Target, uracil-DNA glycosylase from Streptococcus: MQHSTWHELIKQELPEHYFGRINQFMDCVYQQELVYPPREKVFNAIQTTALEDVKVVIIGQDPYHGPNQAQGLSFSVPEDIPAPPSLQNILKELAEDLGQRDHHDLTPWAQQGVLLLNACLTVPAGRANGHAGQIWEPFTDAIIKVVNQKETPVVFILWGGFARKKKL

Starting design, an 86-residue minibinder: MSLEELLDRLEKFGMPAEVIGKNDKNLVIYFDIPAFSKLSDDEREEMEDKVESFQEELEEEDGGDDFVDAILIVLSLILDALRSPR

This is the structural model for those sequences.
Amino acid sequence: MQHSTWHELIKQELPEHYFGRINQFMDCVYQQELVYPPREKVFNAIQTTALEDVKVVIIGQDPYHGPNQAQGLSFSVPEDIPAPPSLQNILKELAEDLGQRDHHDLTPWAQQGVLLLNACLTVPAGRANGHAGQIWEPFTDAIIKVVNQKETPVVFILWGGFARKKKL
Amino acid sequence: MSLEELLDRLEKFGMPAEVIGKNDKNLVIYFDIPAFSKLSDDEREEMEDKVESFQEELEEEDGGDDFVDAILIVLSLILDALRSPR
């Protein structure tokens, strides 16, 4: 995550050396267990949606914990993977019902200014919320703070009881 | 469109959504997903028609108002949810 407008602004909202702590956490968990998403996709939300383009933020809890589902974009699964059966997947169920599998992959929305952000960016396989409360929440809170400082209006969508408790 | 005009329109739509925070730059909307799933087929179709009409009205606005653009995206997300089968 170098040379992006996100990097320096997020860093300013975090304690000193926090990116190093994140890297140490990731080195540890990806070595010791099966973790989703693939490590190269962990920061996909802020890599796909540039800060200047953010118009809408949708906040999820943590990545899907099944194989081949999580892409680093909240609620999004690869086009060829069945949508998980949950209320959090309503948007993706619509795409399936219309017979258009490209709607499972929400990358086009992210490219149009929808920041698809989970509060926790990694999950151990088969253990929903297994990484919650450890390293990610200060980082994702910093992202939200950076978005709140934009000169342009932003709409935040809180989805379900988890998201209602998130403070903005 | 001003934030006040937008909030007035959202209230008049009667969507199962609640504005839980606002300031001069940001709007926080909570979507009551269980309430969406409880709508009858007729209620969903009526709400879908209202959202489509509002979307068309906003698309006729001049200029690249970033706030209107954000709301258009939100309306598209709402339409996707309304068009989902039960």

The site centers on the target strand V154–L158. The binder's second strand pairs with it backbone to backbone, while the binder's fourth helix lies against target K55, V56, W109 and P153. Nearby are the target's helix end and loop at V147–T152 and, at the other end of the strand, W159 and R164.

All structures and binding effects here are inferred by computation, not observed. Each round mutates the reference, meaning the best design so far.

## Round 1: I33V+I73E

With I33V+I73E, predicted affinity decreases. Binder I33 only grazes target W159, but I73 rests against target K55 and V56. A charge on that nonpolar contact could be costly, though the mutant has no reliable pose with which to check this. The starting design remains the reference.

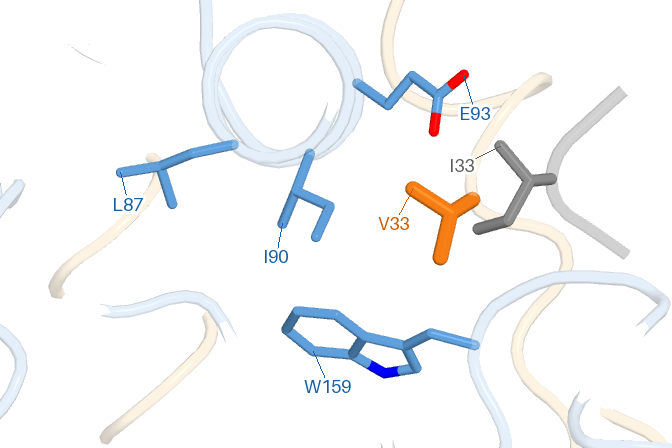
I33V near target L87, I90 and W159, with the old side chain gray, the new one orange and target residues blue. Here and below, any dashes link polar atoms that lie close in one sampled model; some don't hold up in repeat predictions, and the text doesn't count them.

## Round 2: N26R+S84M

N26R+S84M scores far above the starting design and becomes the reference. Binder N26 hydrogen bonds to target N148 and the V154 backbone. The longer arginine reaches the backbone of target V147, N148, K150 and T152, plausibly because a helix end exposes carbonyls that suit its hydrogen bond donors. Binder position 84 goes from brushing target D97 to packing against H103. The pose moves, and binder E18 loses its salt bridge to target R164. Arginine looks like the main contributor, but neither mutation is tested alone.

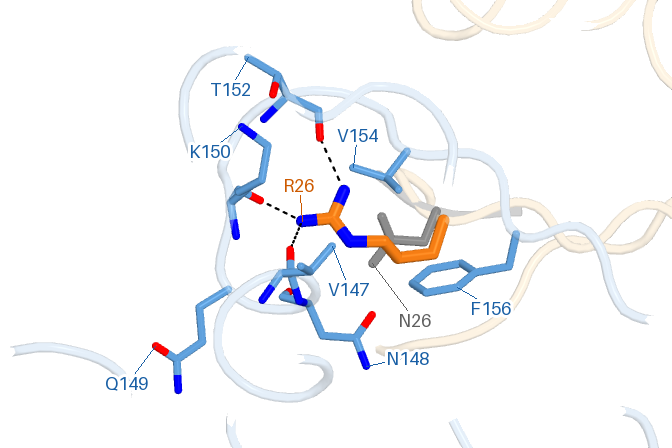
N26R with target V147, N148, K150 and T152.

## Round 3: R26I+S37N

Predicted affinity decreases sharply for R26I+S37N, so neither is kept. Isoleucine still touches target N148 and F156 but cannot make the arginine's side-chain hydrogen bonds, which probably explains much of the loss. Binder N37 only skims target N89 and I90. As the pose shifts, binder F31 also leaves target I157.

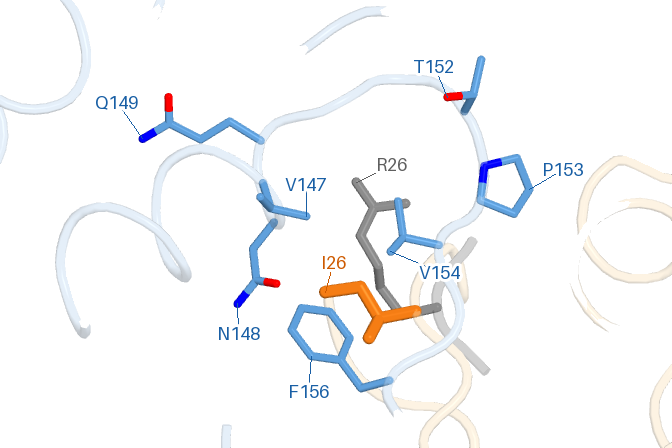
R26I beside target V147, N148, T152 and F156.

## Round 4: S37A+L77I

S37A+L77I scores above the reference and replaces it. Binder L77 lies against target W109; isoleucine keeps that contact and adds V114, suggesting that its shape fits this hydrophobic patch better. Neither serine nor alanine at binder position 37 has a lasting target contact, though alanine may help by favoring the binder's second helix.

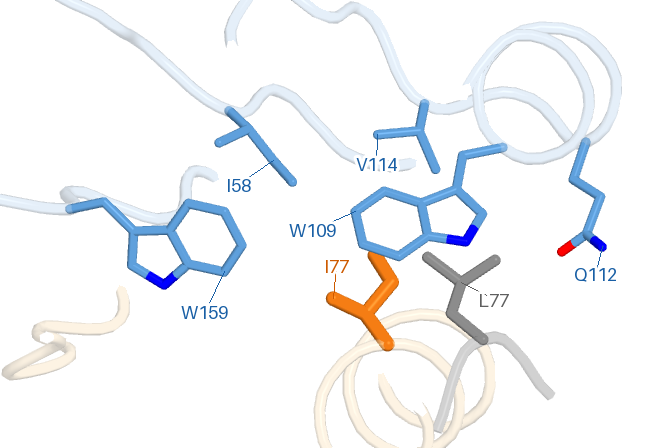
L77I among target I58, W109 and V114.

## Round 5: I33E+I73M

For I33E+I73M, predicted affinity decreases and the reference stands. Binder I33 by now sits against target W159, whereas glutamate only brushes it and S86, L87 and I90, a mostly nonpolar setting for a charge. Binder M73 keeps target V56 but gives up K55, and I77 loses target V114. Either mutation could be responsible.

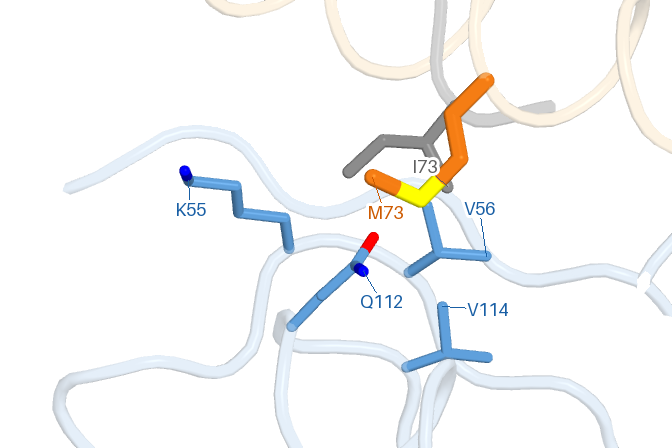
I73M next to target K55, V56 and V114.

## Round 6: Y30L+D32A

Y30L+D32A scores far below the reference and is dropped. Binder Y30 spans target L158 and R164, while leucine reaches only L158. Alanine removes binder D32's faint contact with target R164, along with a complementary charge. Both mutations thus take something from the same arginine. Binder E18 regains its salt bridge to it in the shifted pose, but that evidently does not compensate.

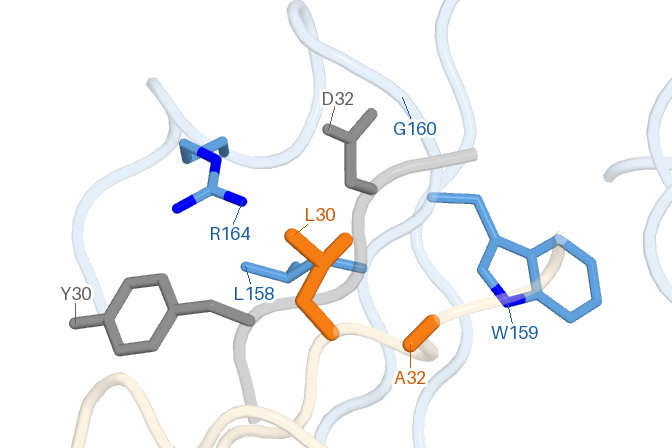
Y30L and D32A near target L158, G160 and R164.

## Round 7: K25E+I77V

K25E+I77V brings a large decrease in predicted affinity and is discarded. Binder position 25 keeps its backbone bond to target V154 but stops packing against P153, and the new negative charge may be repelled by target E151. The smaller binder V77 retains target W109 and picks up L91 but misses V114. The pose changes too, taking binder I73 off target V56.

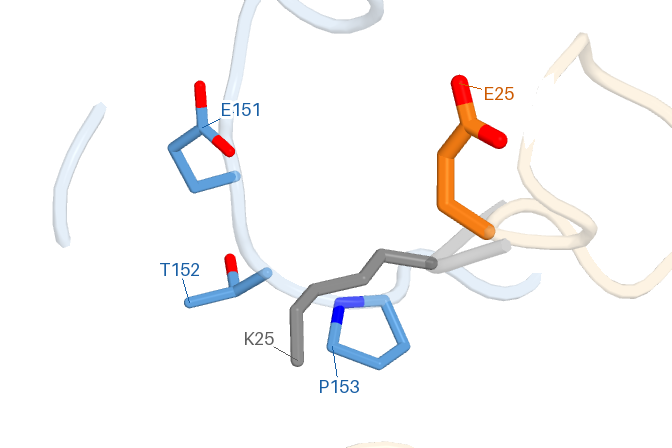
K25E by target E151, T152 and P153.

## Round 8: Y30W+M84N

The Y30W+M84N mutant scores well below the reference, a large drop, and is not kept. Tryptophan holds target L158 but trades R164 for A163, so, like leucine, it loses the tyrosine's contact with the arginine. Binder M84, lying against target I90 in the reference, becomes a polar residue against L87. With the pose also moving, the two effects cannot be separated.

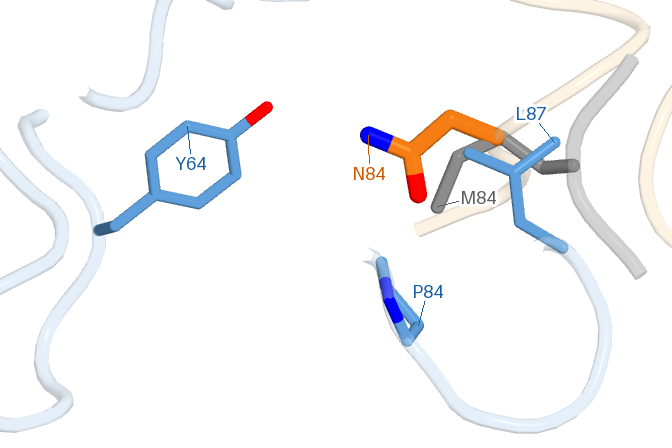
M84N with target Y64, P84 and L87, the old binder laid onto the new pose.

## Round 9: K25W+V28W

Predicted affinity decreases steeply with K25W+V28W, leaving the reference in place. Binder W25 keeps the backbone bond to target V154 but swaps P153 for E151. Binder V28 touches target L158, and tryptophan extends this to I59, F156, K166 and K167. However, the pose shifts, binder I20 loses target L168 and binder I77 loses target V114. The added bulk may disturb the fit elsewhere.

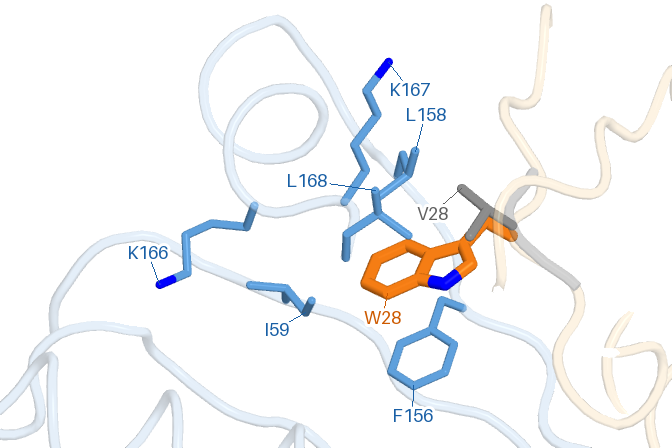
V28W among target I59, F156, L158, K166 and K167.

## Round 10: F67W+A70V

With F67W+A70V, predicted affinity increases, and this becomes the reference. Binder position 67 stays against target P153, now with a broader ring for the proline to rest on. Binder V70 keeps the alanine's contacts with target K55 and V155 and adds P153. Together they seem to fill the space around that proline better. Elsewhere, binder E18 pairs with target R164 again and binder K25 bonds to the target's E151 backbone, while binder V74 loses target V56.

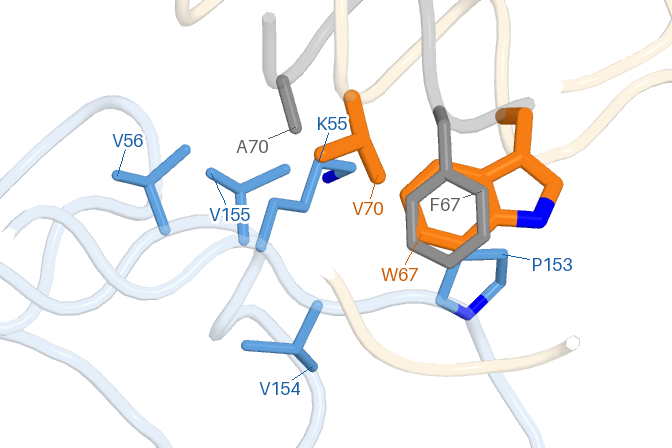
A70V and F67W around target K55, P153 and V155.

## Round 11: R83E+P85F

R83E+P85F scores level with the reference, which stays. Neither original residue has a persistent target contact. Binder E83 just brushes target L94, and F85 settles against target W159. That aromatic contact brings no net gain, perhaps because the binder's tail is too mobile to hold it.

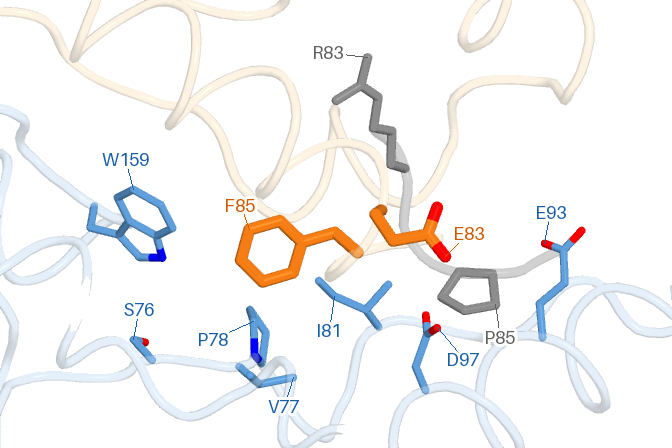
P85F and R83E with target E93, D97 and W159, the old binder laid onto the new pose.

## Round 12: R26Y+P85T

R26Y+P85T scores below the reference and is set aside. Tyrosine lies against target F156 but makes none of the arginine's hydrogen bonds to the target's V147–T152 segment, and binder K25 loses its bond to the target's E151 backbone. Binder T85 gains contacts with target I90, L91, L94 and A95, which apparently cannot make up for the missing bonds.

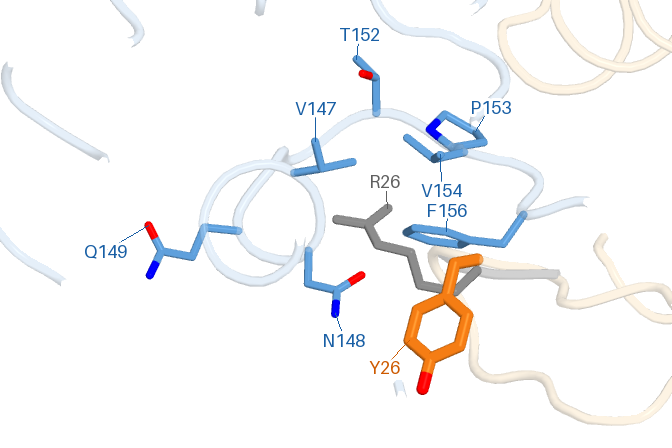
R26Y beside target V147, N148, T152 and F156.

## Round 13: V70P+P85F

Predicted affinity is essentially unchanged by V70P+P85F, so the reference holds. Binder P70 keeps target K55 and P153 and loses V155, but binder W67 now reaches target V154 and V155, possibly covering the gap. Binder F85 this time only grazes target L98.

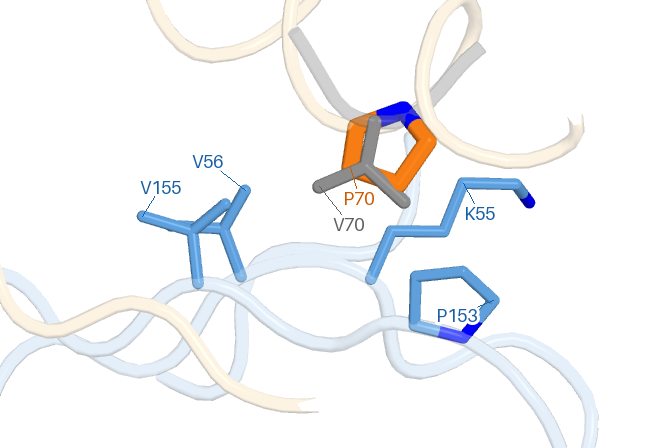
V70P near target K55, P153 and V155.

## Round 14: W67Y+D80W

W67Y+D80W scores far below the reference and goes no further. Binder Y67 still touches target P153, with a smaller ring. Binder D80 both packs against and hydrogen bonds to target W109. Tryptophan adds contacts with target L106 and W159 but loses that bond. The missing bond or the extra bulk may be the problem, although position 67 could contribute.

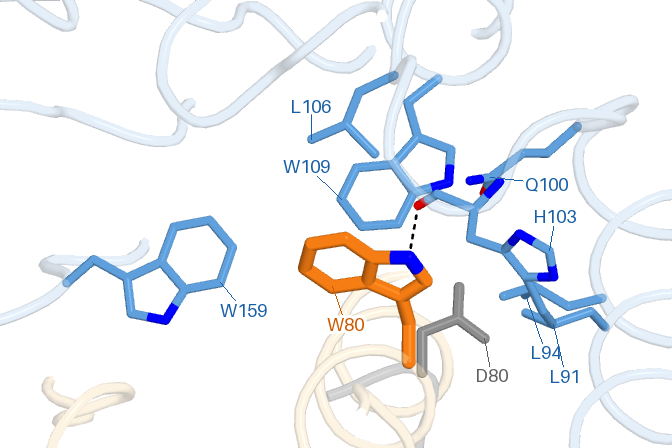
D80W with target L106, W109 and W159, the old binder laid onto the new pose.

## Round 15: V74Y+I77M

V74Y+I77M produces a large decrease in predicted affinity and is not carried forward. Binder position 74 moves from target V155 to I157, while binder M77 keeps target W109 and V114 and adds I58. On the paired strand, binder V28 loses target F156 and L168. Since methionine preserves its contacts, crowding by the much larger tyrosine is a plausible, unconfirmed cause.

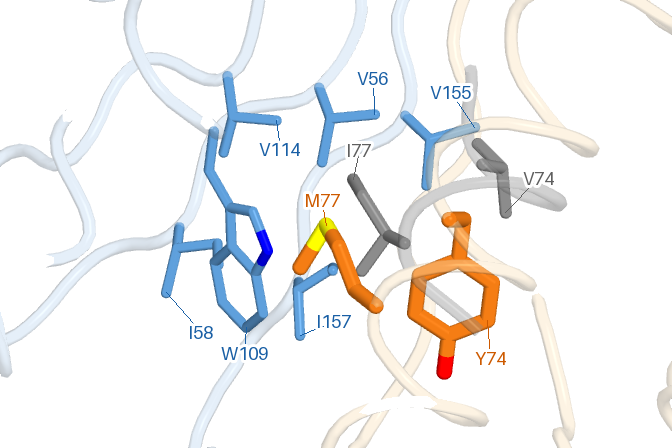
I77M and V74Y among target I58, W109, V114, V155 and I157.

## Round 16: D66E+P85F

D66E+P85F scores about the same as the reference, which is retained. Binder E66 touches target P153 just as aspartate does, and binder W67 adds target V155. Binder F85 now lands on target L94. Its changing partners suggest that the tail has no settled place on the target.

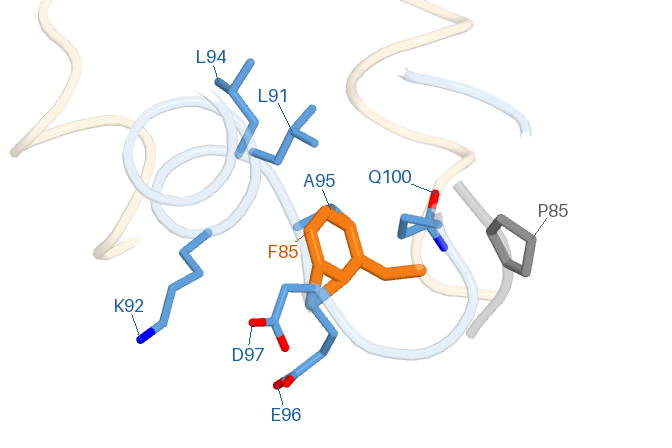
P85F near target L91, L94 and A95.

## Round 17: R26Q+P85F

Predicted affinity decreases with R26Q+P85F, and the reference is unchanged. Glutamine still hydrogen bonds to target N148 and gains contact with F156, but it misses the backbone of V147, K150 and T152. Binder F85 rests on target L91, and F31 loses target W159. Because P85F makes no net difference in its other pairings, the shorter side chain at position 26 is the likelier cause.

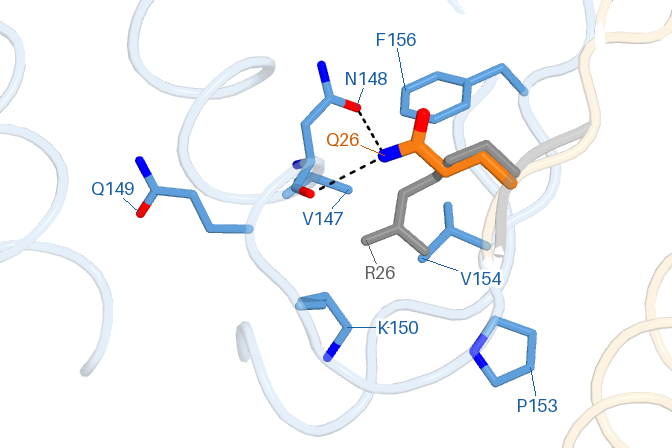
R26Q with target V147, N148, K150 and F156.

## The final design

The best design comes from round 10 and carries N26R+S37A+F67W+A70V+L77I+S84M. It scores far above the start, and its interface is predicted with confidence.

Final sequence: MSLEELLDRLEKFGMPAEVIGKNDKRLVIYFDIPAFAKLSDDEREEMEDKVESFQEELEEEDGGDDWVDVILIVLSIILDALRMPR

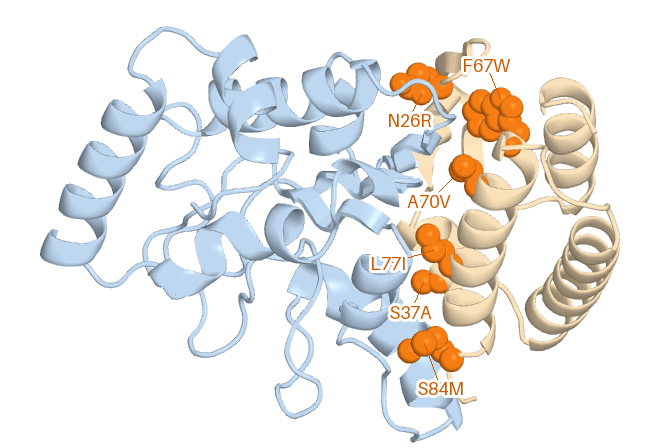
The whole final complex, target pale blue and binder pale orange, with side chains that differ from the start as orange spheres.

## What this target wants

The predictions favor a binder strand that pairs with target V154, F156 and L158 through the backbone of positions 25, 27, 29 and 31. The clearest side-chain preference is arginine at binder position 26, which hydrogen bonds to the backbone around the target's helix end. Designs with asparagine, glutamine, isoleucine or tyrosine there all score lower. Along the rest of that face, the favored design has a compact V28, Y30 against target L158 and R164, and hydrophobic F31 and I33 against target W159.

On the binder's fourth helix, the predictions favor W67 and V70 around target P153, modest aliphatic residues at 73 and 74, I77 against target W109 and V114, and D80 bonding to target W109. Most of these preferences come from paired mutations, so individual credit is uncertain.

The changes to avoid, as modelled, are glutamate at binder positions 25, 33 or 73, large aromatics at 28, 74 or 80, and replacements of Y30 that lose target R164. Binder positions 66, 83 and 85 appear tolerant, but new contacts from the end of the tail bring no predicted gain.